# Nanobody design against a Verrucomicrobiota acyl carrier protein

The target was an acyl carrier protein from Verrucomicrobiota, possibly a single domain of it.

Target sequence: MTNLLVTYDELRSLLVECCMLRIPIESIGEETPFFGPDGIGLDSIDALQLTAELERRYGVTIREPEEARKALENLSTLRAWLLAQQSLEGK

Starting nanobody (VHH), numbered sequentially like the target: QVQLQESGGGLVQAGGSLRLSCAASGRTSSIRISGWFRQAPGKEREFVAAVYGRGRYTYNADSVKGRFTISRDNAKNTVSLQMNSLKPEDTAVYYCAALTGAPVRPGGEDYWGQGTQVTVSS

Backbone model:
């Protein structure tokens, strides 16, 4: 049983590519909110693209809007959520 | 429309400190991200630090972590960069930048100041 290592830089790249961000990947802190006036400022279309990309890259599915809201707050919450999903994939 | 004006640049000896300021005017409530970039002669522009929204969250490039602190004064619409323990390699033109609207997709608006020279002598 091997845990998949998901790095913050990997997730930064995913976010920039998926959402075509115009900011350098280095400018995205681990606790910087993805949404809202205090964060990067992603919108609902970005959230859809991000969930689709997560499914493609990691085989995970966000099943409900509240799960998406919690997982997609920032890089730290997204990374923790992904790692938890991989632990549950023991089939 | 957003206008940005930098100040505080100059000549300083290695180990010294400078504080850069960037005053924003116009439709400043539309700013989502403010930051500092720098460009040394013959090099590509590089990210230095960012502050998001009203200033609760900040982030610094690794090259300046622990030495530079970005902050925002919402009452004055001013973003500052406190630069401590300066090194000759910090010599560059420093640019204030602001991003309005959603940062995704082509068509977002970037605003830049004219730049302020920082020179760190050995």
């Amino acid at each position: 049983m091997t845990n998949l290592l998901v790095t913050y830089d990997e997730l930064r790249s995913l976010l920039v590519e998926c959402c075509m961000l115009r900011i350098p990947i280095e400018s995205i802190g681990e606790e910087t909110p993805f949404f809202g006036p205090d964060g990067i400022g992603l919108d609902s279309i970005d959230a859809l693209q991000l969930t689709a990309e997560l499914e493609r890259r990691y085989g995970v599915t966000i099943r409900e809007p509240e799960e998406a809201r919690k997982a997609l707050e920032n890089l730290s919450t997204l990374r923790a959520w992904l790692l938890a999903q991989q632990s549950l994939e023991g089939k | 429309q957003v206008q940005l004006q930098e100040s505080g640049g100059g000549l300083v000896q290695a180990g010294g400190s400078l504080r850069l300021s960037c005053a924003a005017s116009g439709r400043t409530s539309s700013i989502r991200i403010s930051g500092w970039f720098r460009q040394a002669p013959g090099k590509e522009r590089e990210f230095v630090a960012a502050v998001y929204g009203r200033g609760r969250y900040t982030y610094n490039a690794d090259s300046v972590k622990g030495r530079f602190t970005i902050s925002r004064d919402n009452a004055k619409n001013t973003v500052s960069l406190q630069m401590n323990s300066l090194k000759p390699e910090d010599t560059a033109v420093y640019y204030c930048a602001a991003l309005t609207g959603a940062p995704v997709r082509p068509g977002g608006e970037d605003y830049w100041g004219q730049g302020t020279q920082v020179t760190v002598s050995s």

All structures and changes in binding described here were predicted by computation, not measured.

## Round 1: I33V

The I33V variant was predicted to bind the target more tightly than the starting design. The model had been unable to place the starting nanobody reliably, but with valine at this CDR1 position it found an arrangement in which V33 just grazed target I23. Valine keeps the branched, hydrophobic character of isoleucine with one carbon fewer, which may have let nearby loops settle, though so faint a contact explains little. I33V was carried forward.

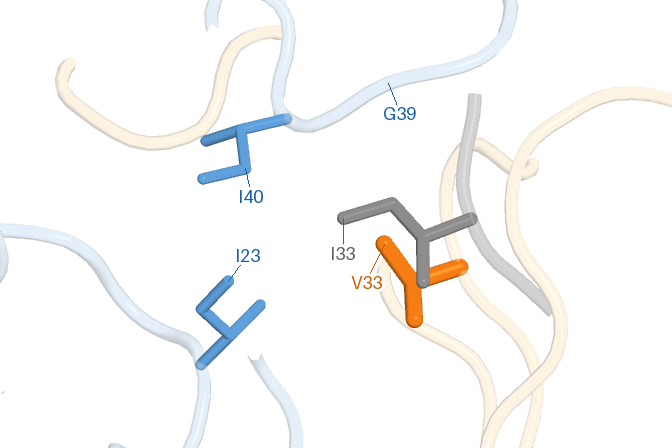
I33V is shown near target I23, G39 and I40, with the old side chain in gray, the new one in orange and target residues in blue. Only one of the repeated predictions is pictured each time, with dashes for its possible hydrogen bonds; the text counts only contacts that most of the models share.

## Round 2: R105P

For the R105P variant, the predicted affinity fell far below that of the best design so far. R105, in CDR3, had formed a salt bridge with target D43, and without it the complex could no longer be modelled with confidence. Proline removes the positive charge and also restricts the backbone, so either effect could have been responsible. R105 was retained.

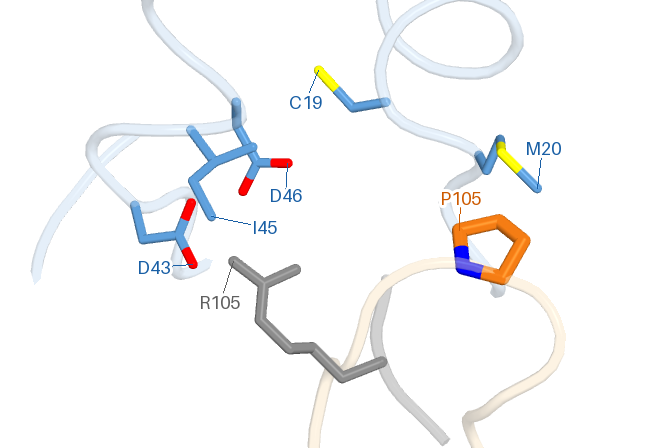
R105P is shown near target M20, D43, I45 and D46, with the variant laid onto the earlier design's pose.

## Round 3: R32Y and R105N

With R32Y and R105N together, the modelled affinity worsened sharply, and no reliable binding arrangement emerged. R32, in CDR1, had lightly touched the target loop at G36, P37 and G39 to G41. Asparagine at binder position 105 is gentler on the backbone than proline, but is too short and lacks the charge to reproduce the salt bridge to target D43. This fitted a need for that charge, although the bulky Y32 might also have interfered. Neither replacement was kept.

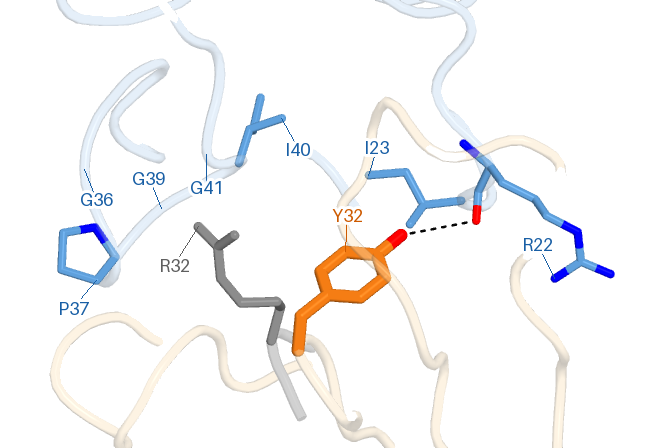
R32Y is shown near target G36, P37, G39, I40 and G41.

## Round 4: G53N

The G53N variant was predicted to form a much weaker complex than the best design so far. G53, in CDR2, had made only glancing contact with target P37 and D38, yet asparagine there left the nanobody's placement uncertain. Glycine can matter without contributing much contact, because it takes up little room and allows backbone angles that other residues resist. It stayed in the design.

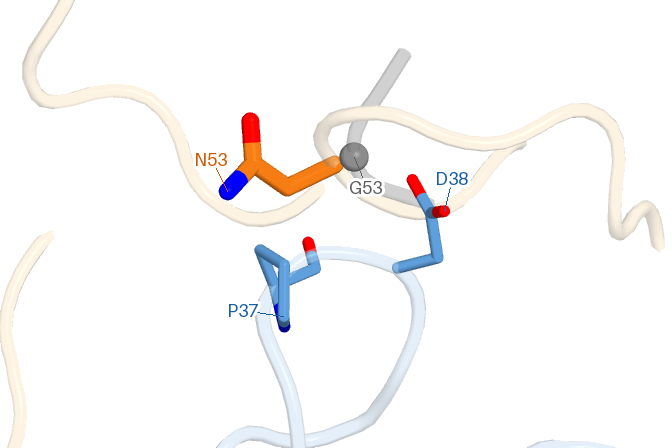
G53N is shown beside target P37 and D38, with the variant laid onto the earlier design's pose.

## Round 5: D110A

For the D110A variant, the computed affinity declined steeply. D110, in CDR3, had formed a salt bridge with target R22, and the alanine variant yielded no dependable model of the complex. Alanine is small and unlikely to clash, so the loss of the carboxylate was the likeliest cause, whether it had mainly held the target arginine or supported CDR3 itself. D110 was retained.

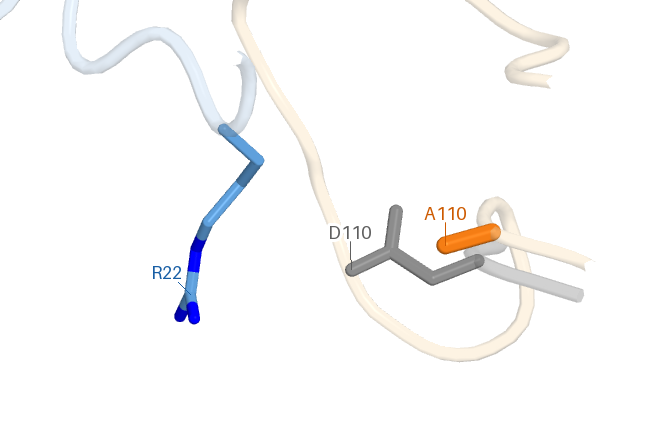
D110A is shown with target R22.

## Round 6: G108N

Replacing G108 with asparagine left the predicted affinity about the same. This CDR3 glycine had brushed target R22, whereas N108 made no consistent contact with the target.

Elsewhere, binder F47 came to rest on target P24, and binder Y57 on target E31 and T32. Binder Y59 lost its hydrogen bond to target R12, while binder L99 and P103 lost contact with target I23 and G41, respectively. These shifts may have roughly cancelled, and G108N was not carried forward.

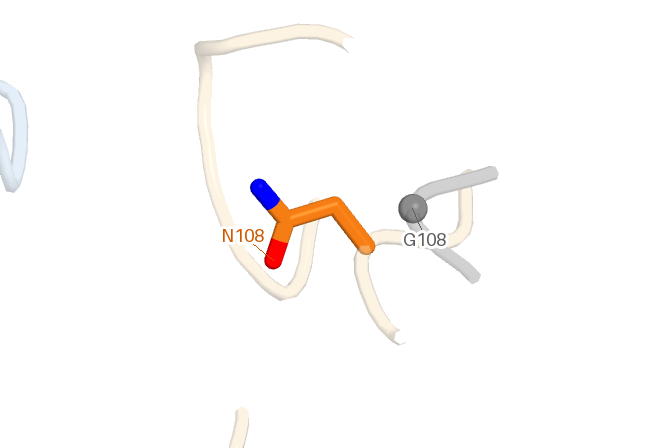
G108N is shown with no target residue close enough to be drawn.

## Round 7: P103E

The P103E variant was predicted to bind far less tightly than the best design so far. P103, in CDR3, had nestled against target L21, I40 and G41 and shared a backbone hydrogen bond with target R22. With glutamate, the model found no convincing complex. The replacement probably both loosened the loop and brought a charge to a hydrophobic patch, where shedding water is costly. Proline remained.

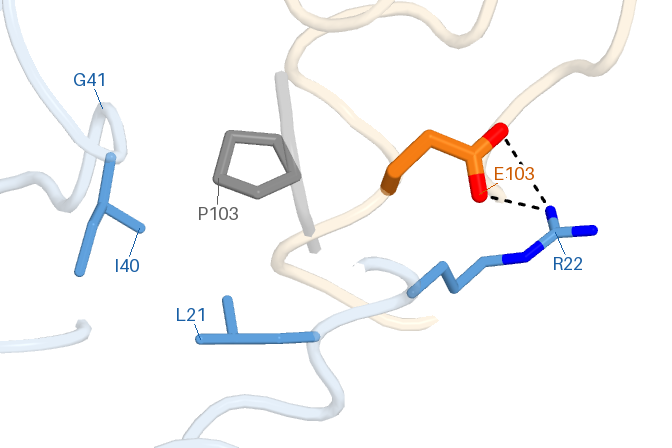
P103E is shown near target L21, R22, I40 and G41.

## Round 8: Y52N

For the Y52N variant, the modelled affinity dropped heavily, and the binding arrangement became uncertain. Y52, in CDR2, had hydrogen-bonded to both the side chain and backbone of target S27 while lying against target T32 and G39. Asparagine can form hydrogen bonds too, but has neither the reach nor the broad face of tyrosine, so it probably could not fill the same space. Y52 was kept.

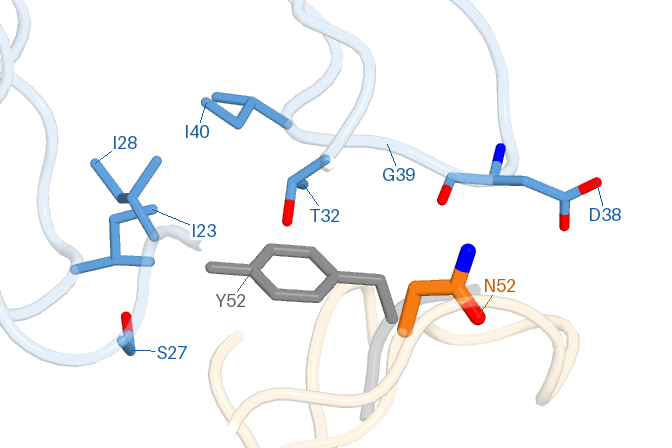
Y52N is shown near target I23, S27, T32 and G39, with the variant laid onto the earlier design's pose.

## Round 9: Y52W and L99I

Combining Y52W with L99I greatly worsened the predicted affinity and left no trustworthy placement. Tryptophan may have been too wide for the space Y52 had occupied among target S27, T32 and G39. In CDR3, L99 had rested against target R22 and I23, and isoleucine, which branches closer to the backbone, may have fitted differently. The two effects could not be separated, and both replacements were dropped.

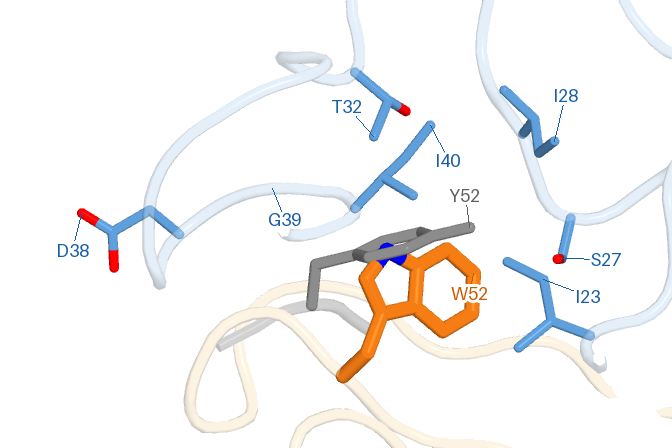
Y52W is shown near target I23, S27, T32, G39 and I40.

## Round 10: Y59W and D110S

The variant carrying Y59W and D110S was predicted to bind much more weakly than the best design so far, and its complex was poorly defined. Y59, in CDR2, had hydrogen-bonded to target R12 and covered target E26 through G29. Serine at binder position 110 gave up the charge that had paired with target R22. Since D110A alone had been similarly damaging, this round said little about tryptophan at position 59. Neither replacement was kept.

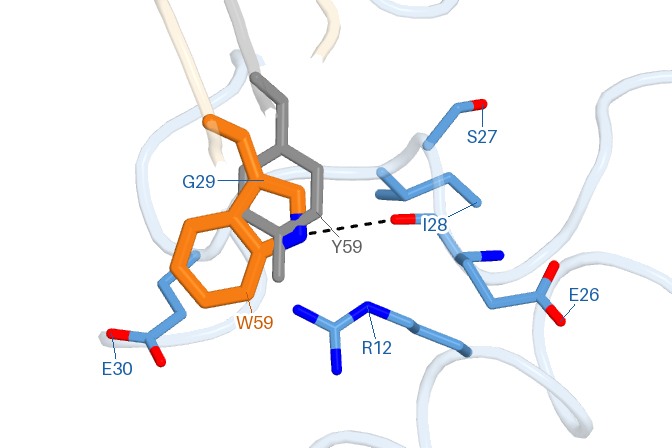
Y59W is shown near target R12, E26, S27, I28 and G29.

## Round 11: G53S

For the G53S variant, the computed affinity declined sharply. Serine is among the smallest alternatives to glycine, yet, like asparagine, it left the model unable to seat the nanobody. This strengthened the inference that CDR2 needed either glycine's backbone freedom or its lack of a side chain next to target P37 and D38. G53 stayed.

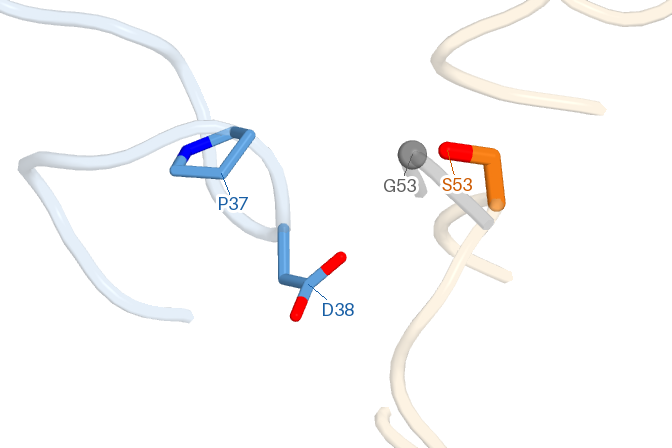
G53S is shown beside target P37 and D38.

## Round 12: Y59Q

The Y59Q replacement greatly improved the predicted affinity. Glutamine kept the contacts with target S27, I28 and G29, but gave up tyrosine's contact with target E26 and its hydrogen bond to target R12. Nearby, binder Y52 gained packing against target S27, and binder Y57 against target E31, while binder L99 and P103 lost their contacts with target I23 and G41, respectively.

A slimmer, more flexible side chain may have let CDR2 sit more comfortably, although the contacts alone did not account for the size of the gain. The hydrogen bond to target R12 was evidently dispensable. The design with I33V and Y59Q became the best so far.

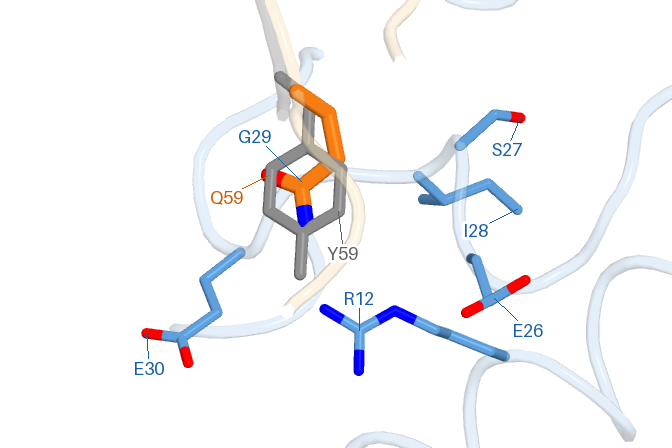
Y59Q is shown near target R12, E26, S27, I28 and G29.

## Round 13: E109F

The E109F variant was predicted to bind far less tightly than the best design so far. E109, in CDR3, had only skimmed target R22, and phenylalanine made similarly light contact with target R22, I23 and P24. Binder Y57 also gained contact with target T32, and binder Q59 a hydrogen bond to the backbone of target E26.

These additions did not explain the decline. Losing a negative charge near target R22 may have cost more than a loosely seated ring could repay. E109 was retained.

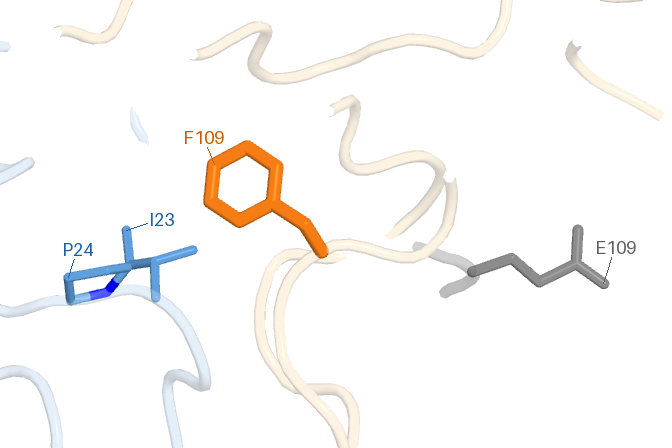
E109F is shown near target I23 and P24, with the old binder laid onto the new pose.

## Round 14: L99E

For the L99E variant, the modelled affinity fell steeply, and no reliable complex was found. L99 had lain against target R22, so glutamate might have seemed a natural partner. However, arginine also has a hydrocarbon stem that suits nonpolar neighbours, and a carboxylate helps only if it can reach the charged tip. Leucine's hydrophobic contact probably suited this spot better, and it was kept.

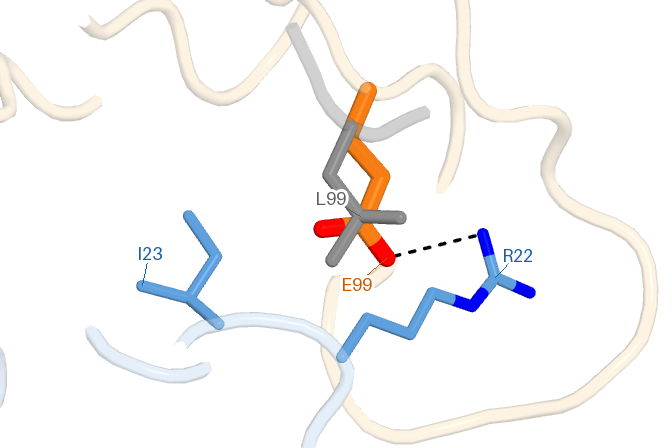
L99E is shown near target R22 and I23.

## Round 15: Y52F

With Y52F, the predicted affinity was essentially maintained. Phenylalanine preserved the ring's contacts with target I23, S27, T32 and G39, but lost the hydrogen bonds to target S27. Read alongside Y52N, this suggested that the ring mattered more than the hydroxyl group. With no clear gain, the design kept tyrosine.

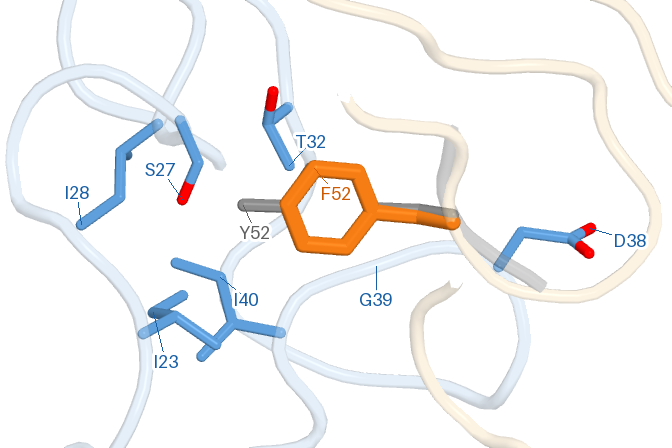
Y52F is shown near target I23, S27, T32 and G39.

## Round 16: R54S and P106E

The variant carrying R54S and P106E was predicted to bind more tightly than the best design so far. In CDR2, S54 kept the backbone hydrogen bond that R54 had made to target D38 and added another through its side chain. In CDR3, P106 had brushed target M20 and R22, whereas E106 brushed target G41. Binder R32 also gained a hydrogen bond to the backbone of target G39 and contact with target I40.

A short hydroxyl-bearing side chain suits a nearby aspartate, but neither replacement was tested alone, so neither could take the credit. Both were carried forward.

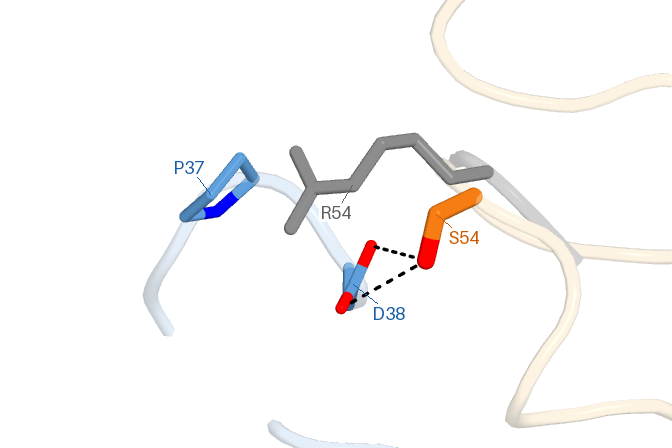
R54S is shown beside target P37 and D38.

## Round 17: G53D and D110L

For the variant with G53D and D110L, the computed affinity declined greatly, and the complex could not be placed with confidence. Aspartate put a side chain, and a like charge, where G53 had approached target P37 and D38. Leucine removed the charge of binder D110, which by then only grazed target R22. Both positions had been sensitive on their own, so either replacement could have sufficed. Neither was kept.

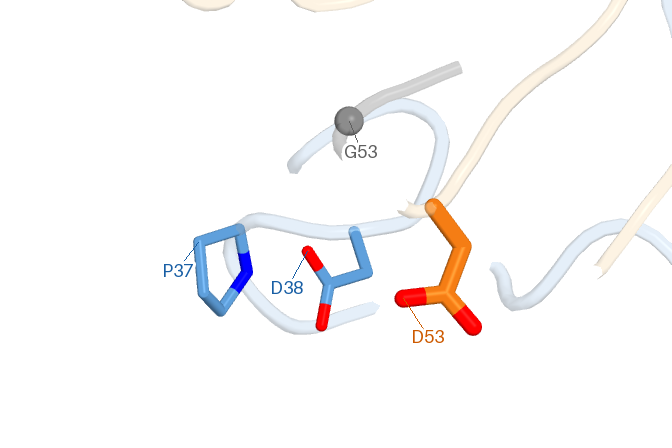
G53D is shown beside target P37 and D38.

## What this target wants from a binder

The best design overall came from round 16 and carried I33V, R54S, Y59Q and P106E. It had a confidently modelled interface and was predicted to bind far more tightly than the start.

Final sequence: QVQLQESGGGLVQAGGSLRLSCAASGRTSSIRVSGWFRQAPGKEREFVAAVYGSGRYTQNADSVKGRFTISRDNAKNTVSLQMNSLKPEDTAVYYCAALTGAPVREGGEDYWGQGTQVTVSS

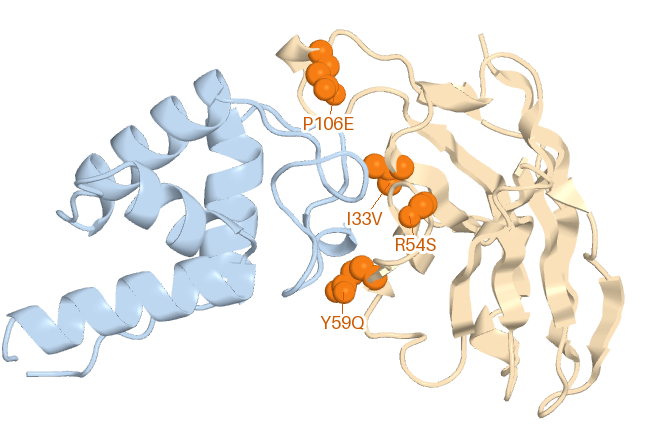
The whole final complex is shown with the target in pale blue, the binder in pale orange and the side chains that differ from the start as orange spheres.

The predictions favored a CDR3 that followed the target loop from M20 to R22. Binder G101, A102 and G108 used their backbones to hydrogen-bond to target R22, and binder V104 did the same with target M20. Around these bonds, they favored nonpolar L99 against target R22, P103 against target L21, and positively charged R105 pairing with target D43 beside I45. The acidic binder residues E109 and D110 were worth keeping, even though neither formed a salt bridge in the final model.

In CDR2, the predictions favored a tyrosine or phenylalanine ring at position 52, glycine at 53, and glutamine over tyrosine at 59, against target S27 to G29. Serine at 54 bonded to target D38, though its benefit was seen only together with E106. In CDR1, valine was preferred to isoleucine at 33, and R32 hydrogen-bonded to the backbone of target G36, G39 and I40. Binder Y57 covered target E31, P33 and D38, while framework F37 and F47 met target P24, but none of these aromatic residues was varied.

The predictions argued against adding a side chain at binder position 53, giving up the ring at 52, putting glutamate at 99 or 103, or replacing the charged residues at 105, 109 and 110. They also warned against judging a position by its contacts alone, since lightly touching residues could be hard to replace while some hydrogen bonds could be lost at no predicted cost.